# Designing a minibinder for a tautomerase-domain protein

How can a small protein grip a largely helical surface where leucines and alanines lie among charged side chains? It has to cover the nonpolar groups while leaving the charges with water or a suitable partner. The target here is a 4-oxalocrotonate tautomerase domain-containing protein from a Candidatus Moranbacteria bacterium, and the binder has 74 residues.

Target sequence (possibly one domain of the protein): MLTIKTWCLPAGLSEEDLNNLHNAIVAAVISVPETGVKDESMMLNLFPTDMMSYGLGNEISIEITQVPSSCTPLKRAELAAAVGLAVRRLFPKANIGCEALPVNNTATYWSAISKEKQFTEECKEEFHK

Starting binder: NDFSDLGDYIHAYWKDGDESGYVVILEDDGLRAIIERKSDNEFEIHIIPFEKVDEEEIEEFAEAVREYVKEKLQ

Modelled complex:
Amino acid sequence: MLTIKTWCLPAGLSEEDLNNLHNAIVAAVISVPETGVKDESMMLNLFPTDMMSYGLGNEISIEITQVPSSCTPLKRAELAAAVGLAVRRLFPKANIGCEALPVNNTATYWSAISKEKQFTEECKEEFHK
Amino acid sequence: NDFSDLGDYIHAYWKDGDESGYVVILEDDGLRAIIERKSDNEFEIHIIPFEKVDEEEIEEFAEAVREYVKEKLQ
Repeated sequence: MLTIKTWCLPAGLSEEDLNNLHNAIVAAVISVPETGVKDESMMLNLFPTDMMSYGLGNEISIEITQVPSSCTPLKRAELAAAVGLAVRRLFPKANIGCEALPVNNTATYWSAISKEKQFTEECKEEFHK
Repeated sequence: NDFSDLGDYIHAYWKDGDESGYVVILEDDGLRAIIERKSDNEFEIHIIPFEKVDEEEIEEFAEAVREYVKEKLQ
């Protein structure tokens, strides 16, 4: 599942600020249809609790992982820029870095009920073969 | 369609095995341009509407992008 982590967000963001940021990130991902993401239920968006960075003190680092192989390298670059620009519009004085990494050599486990239906049905079919 | 606010920091780098590339990405109100340098003097420009946008707005954006390439990237 395509996953986004936005590191080093400023401290003291309100719930409204985080909702606006979440919606902006989701919209940016959807704007690149080769991701196959059509709504927020098809992606994981995380705001890690690390609210500090070092150096200039205004860096925001965005990591996009498990980008589908349907995204060519050019489309991965487009995705990174779309998400980075969406965050930059909300934090115009921050130094924004965004990396988009393709899915590669991975295994996954999900225990959450909200994601269980798709993963469990895939596993059931594999066992019957 | 003034891209000066984005500056020169709207760059993206991609890598796929032994190949890599460098692109400039511009956005304005539901429109995106991907500018790929093919050679020292040749650029490939992709205009991508990702929201509903009138054809007139698309052409205005494309013209602004071509001017940006001419003035800033050549």

All structures and binding changes here are computed predictions, unconfirmed by experiment. Each variant makes substitutions in the template, the best binder so far, and is compared with it.

## Variant 1

Q: Binder Ile10, in a loop, has no stable contact, while strand residues Ile25 and Glu36 meet target Ala81 and graze target Leu74, respectively. What do I10M, I25L and E36I do?

A: The variant is predicted to bind more weakly. Met10 reaches target Ala81, Gly84, Leu85, Arg88 and Ile96, and Leu25 adds target Ala82. Ile36 lies against target Leu74, which binder Ile34 loses. The added contacts do not explain the decline.

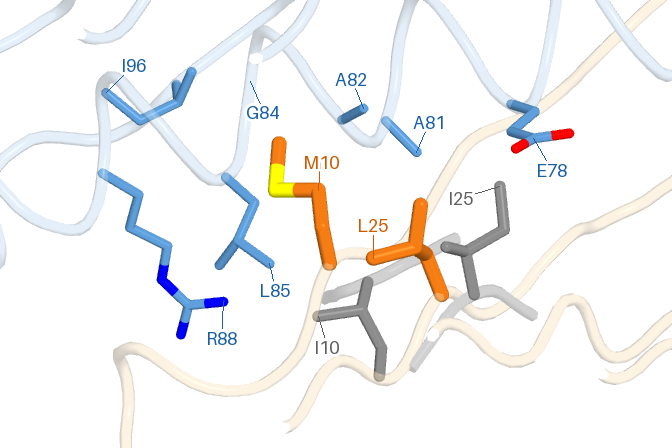
I25L and I10M near target Ala81, Ala82 and Leu85, with old side chains gray, new ones orange and target residues blue. In every panel, a dashed line is a polar contact in that particular model; the text goes by what most predictions agree on, which may be fewer bonds.

## Variant 2

Q: Binder Glu19, on strand 2, makes no lasting contact with the target. How does E19Y fare?

A: Predicted binding is much weaker, and the binder cannot be placed reliably. No lost contact accounts for this.

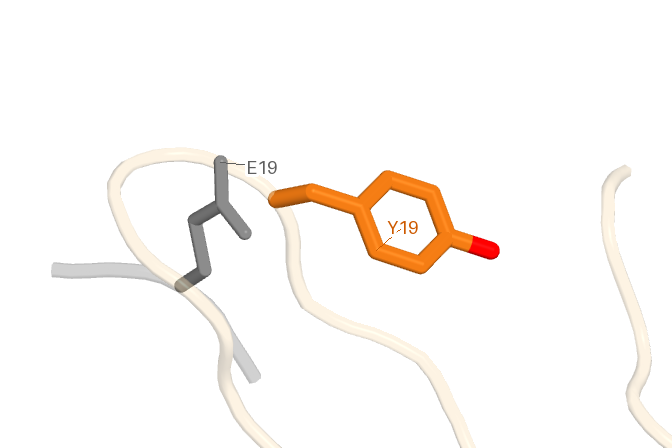
E19Y laid onto the template's pose, with no target residue close enough to draw.

## Variant 3

Q: Binder Asp16 touches target Pro73, and binder Glu27 touches target Leu85 and forms a salt bridge with target Arg89. Binder Arg32 hydrogen-bonds to target Ser31 and pairs with target Glu78. What follows from D16N, E27D and R32M?

A: This combination is predicted to bind far more weakly, with no dependable pose. Disturbing both salt bridges is a plausible cause, though the three effects cannot be separated.

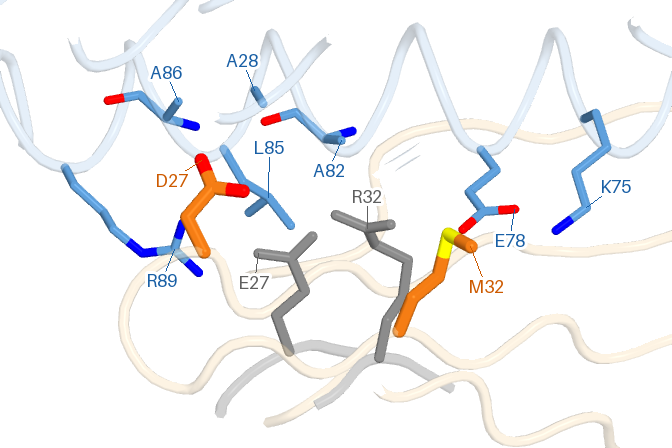
R32M and E27D laid onto the template's pose, near target Glu78, Leu85 and Arg89.

## Variant 4

Q: Binder Glu27, on strand 2, meets target Leu85 and Arg89. What happens with E27I alone?

A: Much weaker binding is predicted, and the pose becomes uncertain. Isoleucine could suit a neighboring leucine, but it cannot pair with arginine, which suggests that the charge matters.

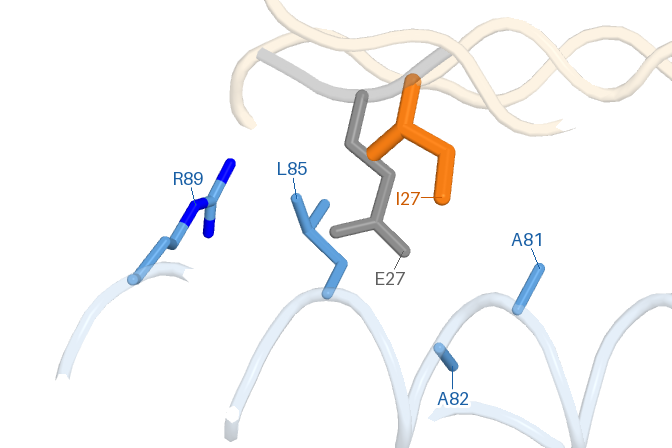
E27I beside target Leu85 and Arg89.

## Variant 5

Q: E27D keeps the negative charge facing target Arg89 and Leu85. What is its effect?

A: It is predicted to bind more weakly. Asp27 still touches target Leu85, and binder Ile10 and Ile25 pick up target Ala81 and Glu78, respectively, but the salt bridge is gone. One methylene shorter, aspartate probably cannot reach the arginine.

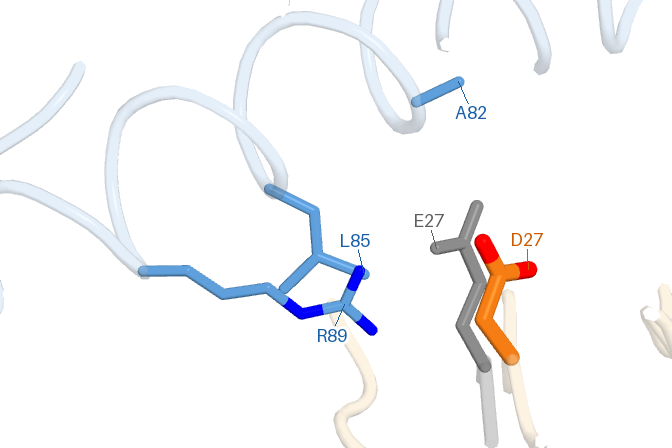
E27D beside target Leu85 and Arg89.

## Variant 6

Q: On binder strand 4, His46 brushes target Leu74, and Ile48 brushes target Lys75 and Glu78. Binder Phe50, in a loop, rests on target Ser31. What do H46V, I48H and F50N do?

A: The variant is predicted to bind far more weakly and has no trustworthy pose. Phe50 had the firmest contact of the three, making its loss a suspect.

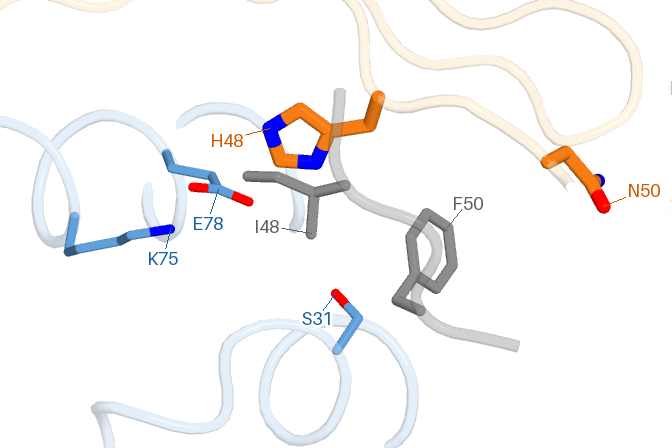
I48H and F50N near target Ser31, Lys75 and Glu78.

## Variant 7

Q: From strand 3, binder Arg32 hydrogen-bonds to target Ser31, including its backbone, and lies along target Glu78 in a salt bridge. How does R32W compare?

A: It is predicted to bind much more weakly, with no reliable placement. Tryptophan lacks the positive charge and multiple hydrogen-bond donors that likely let arginine hold both partners.

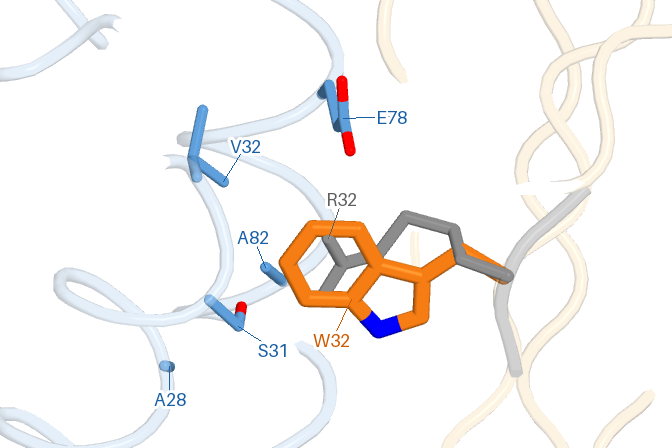
R32W laid onto the template's pose, near target Ser31 and Glu78.

## Variant 8

Q: Binder Phe50 covers target Ser31. What does F50N do by itself?

A: Predicted binding is again far weaker, and the pose is uncertain, so this substitution could account for variant 6. Although serine is polar, the broad ring may serve better than a small amide by shielding the hydrogen bonds of binder Arg32.

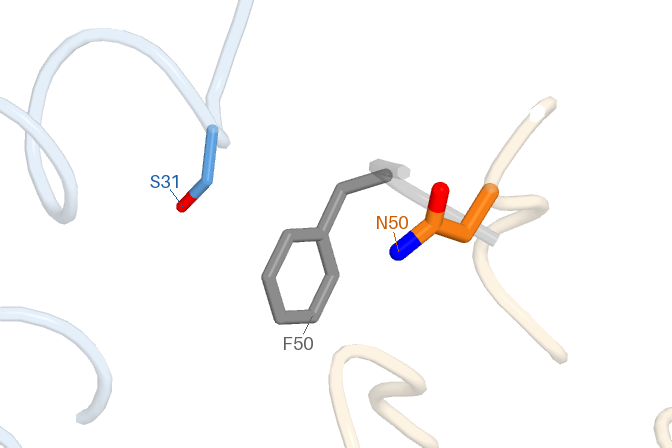
F50N laid onto the template's pose, beside target Ser31.

## Variant 9

Q: Binder Leu6, in a loop, skims target Leu85 and Arg88. Binder Ile10 has no stable contact, and binder Ile25 meets target Ala81. What comes of L6W, I10T and I25V?

A: The variant is predicted to bind more tightly and becomes the template, carrying all three substitutions forward. Trp6 makes no lasting contact, Thr10 grazes target Leu85, and Val25 keeps target Ala81, while binder Ile34 loses target Leu74. These contacts do not explain the gain, and no single substitution can be credited.

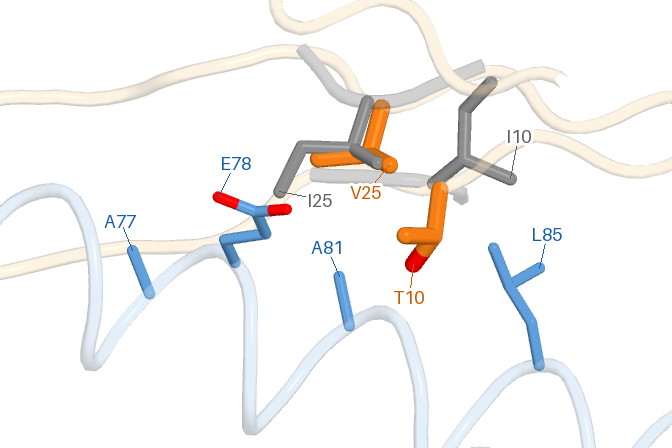
I25V and I10T near target Ala81 and Leu85.

## Variant 10

Q: Binder Trp14, on strand 1, lies across target Pro73 and Ala77. What does W14A do?

A: Weaker binding is predicted. Ala14 retains only target Pro73, and its methyl group presumably covers less of this nonpolar patch than the indole ring did.

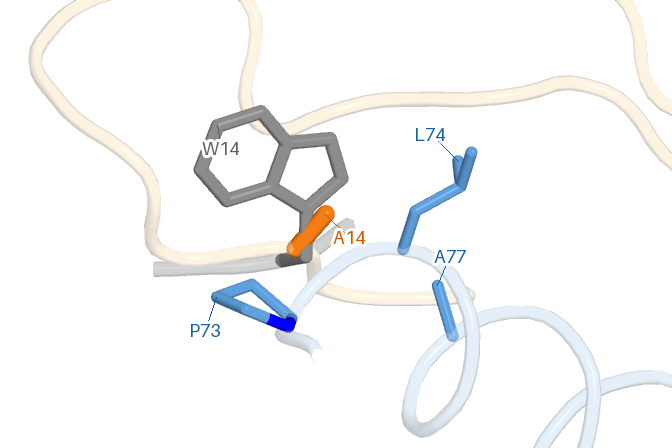
W14A near target Pro73 and Ala77.

## Variant 11

Q: Binder Glu36, on strand 3, only grazes target Leu74. How does the charge reversal E36K fare?

A: It is predicted to bind more weakly, and Lys36 makes no stable contact. Nearby positive target residues such as Lys75 might favor an acid, but the contacts do not establish that.

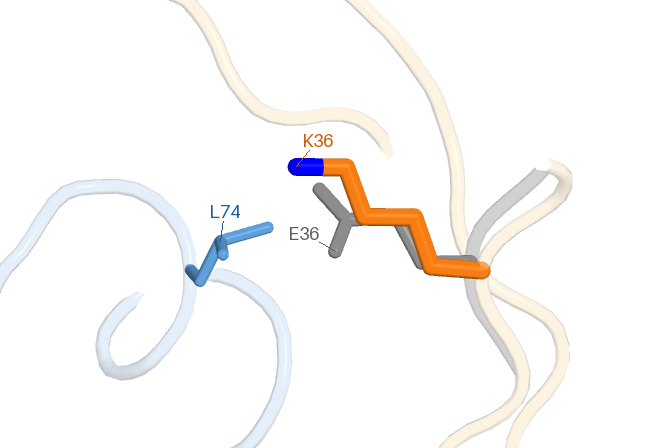
E36K beside target Leu74.

## Variant 12

Q: Binder Val23 sits against target Leu74, binder Glu27 meets target Leu85 and Arg89, and binder Ile48 brushes target Lys75 and Glu78. What do V23S, E27D and I48M do?

A: Together they are predicted to bind far more weakly, leaving the pose unresolved. E27D alone cost less on the earlier template, so the others may contribute, perhaps by putting a polar serine against the leucine.

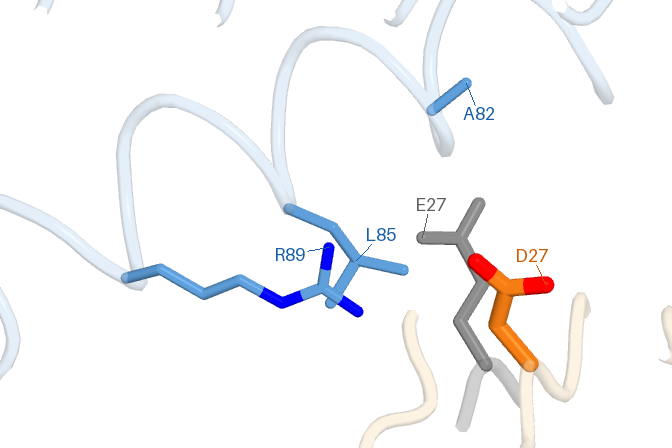
E27D near target Leu85 and Arg89.

## Variant 13

Q: Binder Tyr9 lightly touches target Leu85, binder Asp16 meets target Pro73, and binder Glu36 grazes target Leu74. What follows from Y9K, D16E and E36H?

A: The variant is predicted to bind more weakly. Yet Lys9 gains a backbone hydrogen bond with target Arg88, Glu16 keeps target Pro73 and adds a salt bridge to target Arg76, and His36 still grazes target Leu74. Losing the acid at binder position 36 may contribute, as in variants 1 and 11, but it is not isolated here.

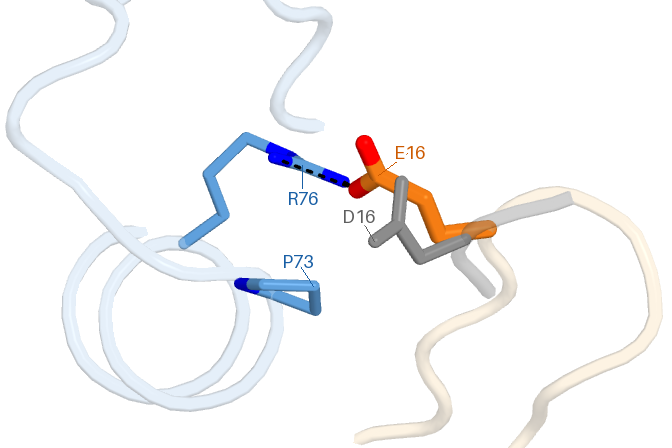
D16E beside target Pro73 and Arg76.

## Variant 14

Q: Binder Asp8, in a loop, has no stable contact. Binder Arg32 engages target Ser31 and Glu78, and binder Ile34 also touches that glutamate. What do D8N, R32L and I34F do?

A: Much weaker binding is predicted, without a credible pose. Every replacement of Arg32 so far has gone this way, though the added bulk of Phe34 could also matter.

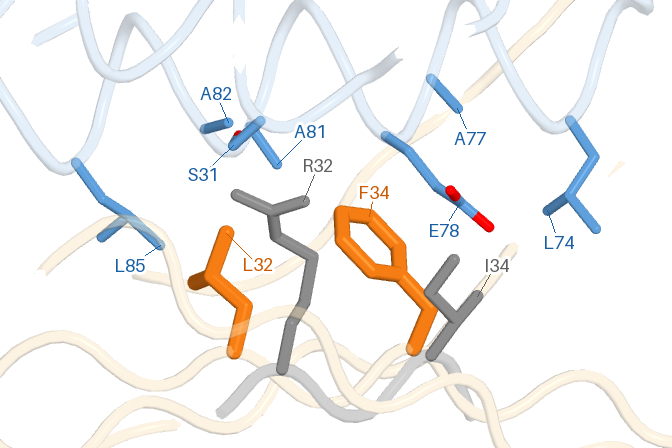
R32L and I34F near target Ser31, Leu74 and Glu78.

## Variant 15

Q: Binder Ile34, on strand 3, rests against target Glu78. What does I34Y do alone?

A: It is predicted to bind far more weakly, and no pose can be trusted. An aromatic ring may be too large for the space between the binder's sheet and the target helix, which would also fit variant 14.

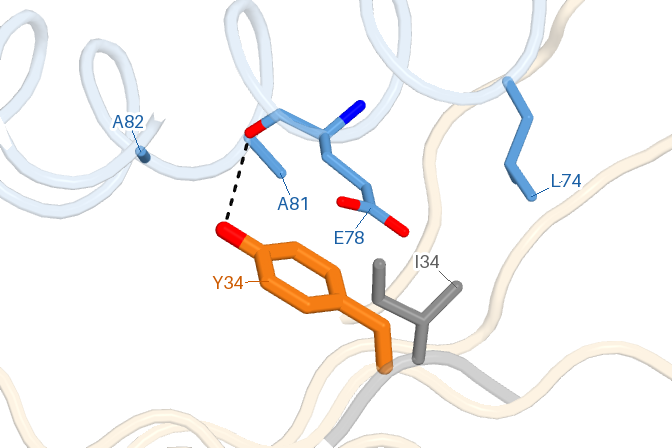
I34Y near target Leu74, Glu78 and Ala81.

## Variant 16

Q: Binder Glu27 touches target Leu85 and pairs with target Arg89. How does E27R compare?

A: Predicted binding is much weaker, with the placement in doubt. Two arginines probably repel where opposite charges once paired.

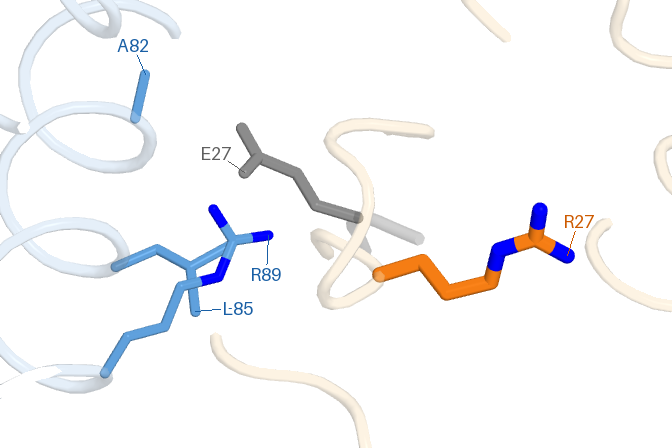
E27R beside target Leu85 and Arg89.

## Variant 17

Q: I34L replaces the binder isoleucine against target Glu78 with its isomer. What happens?

A: The variant is predicted to bind more tightly, and Leu34 joins the template. It keeps target Glu78 and restores the contact with target Leu74. Branching farther from the backbone probably lets it reach both without a ring's bulk.

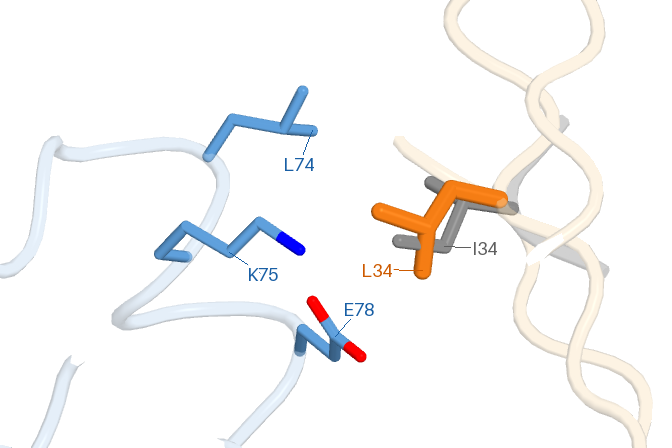
I34L near target Leu74 and Glu78.

## Variant 18

Q: Binder Trp14 covers target Pro73 and Ala77. What does W14A do in the new template?

A: Once more, it is predicted to bind more weakly. Ala14 touches both residues this time, and binder Tyr9, Glu19 and Val23 gain target Arg88, Pro73 and Ala77, respectively. However, binder Leu34 loses target Leu74. The scattered gains apparently cannot replace the ring's broad surface.

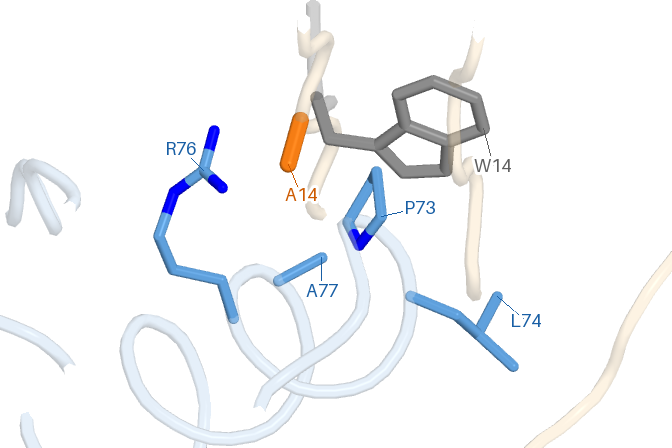
W14A near target Pro73, Leu74 and Ala77.

## What the target wants

The best design is variant 17, carrying L6W, I10T, I25V and I34L. It is predicted to bind far more tightly than the starting binder, with a confidently modelled interface.

Final binder: NDFSDWGDYTHAYWKDGDESGYVVVLEDDGLRALIERKSDNEFEIHIIPFEKVDEEEIEEFAEAVREYVKEKLQ

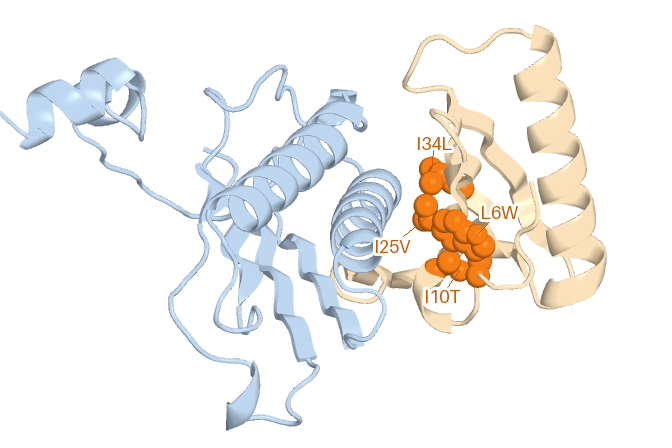
The final complex, with the target pale blue, the binder pale orange and side chains that differ from the start as orange spheres.

The predictions favor two charged anchors on the binder. Arg32 bridges target Ser31 and Glu78, with binder Phe50 also lying on that serine. Glu27 has both the charge and the length to pair with target Arg89.

Along the target helix, they favor a large ring at binder position 14, over target Pro73 and Ala77, and leucine at 34, against target Leu74 and Glu78. Binder Val23 and Glu36 also meet target Leu74, while binder Val25 and Thr10 rest on target Ala81 and Leu85, respectively. Binder Asp16 touches target Pro73 and pairs with target Arg76. Of these last five positions, only 36 is tested alone.

The predictions argue against replacing either anchor, shrinking binder Trp14 or Phe50, or placing an aromatic ring at binder position 34, lysine at 36 or tyrosine at 19. They also show that extra contacts alone do not ensure tighter predicted binding.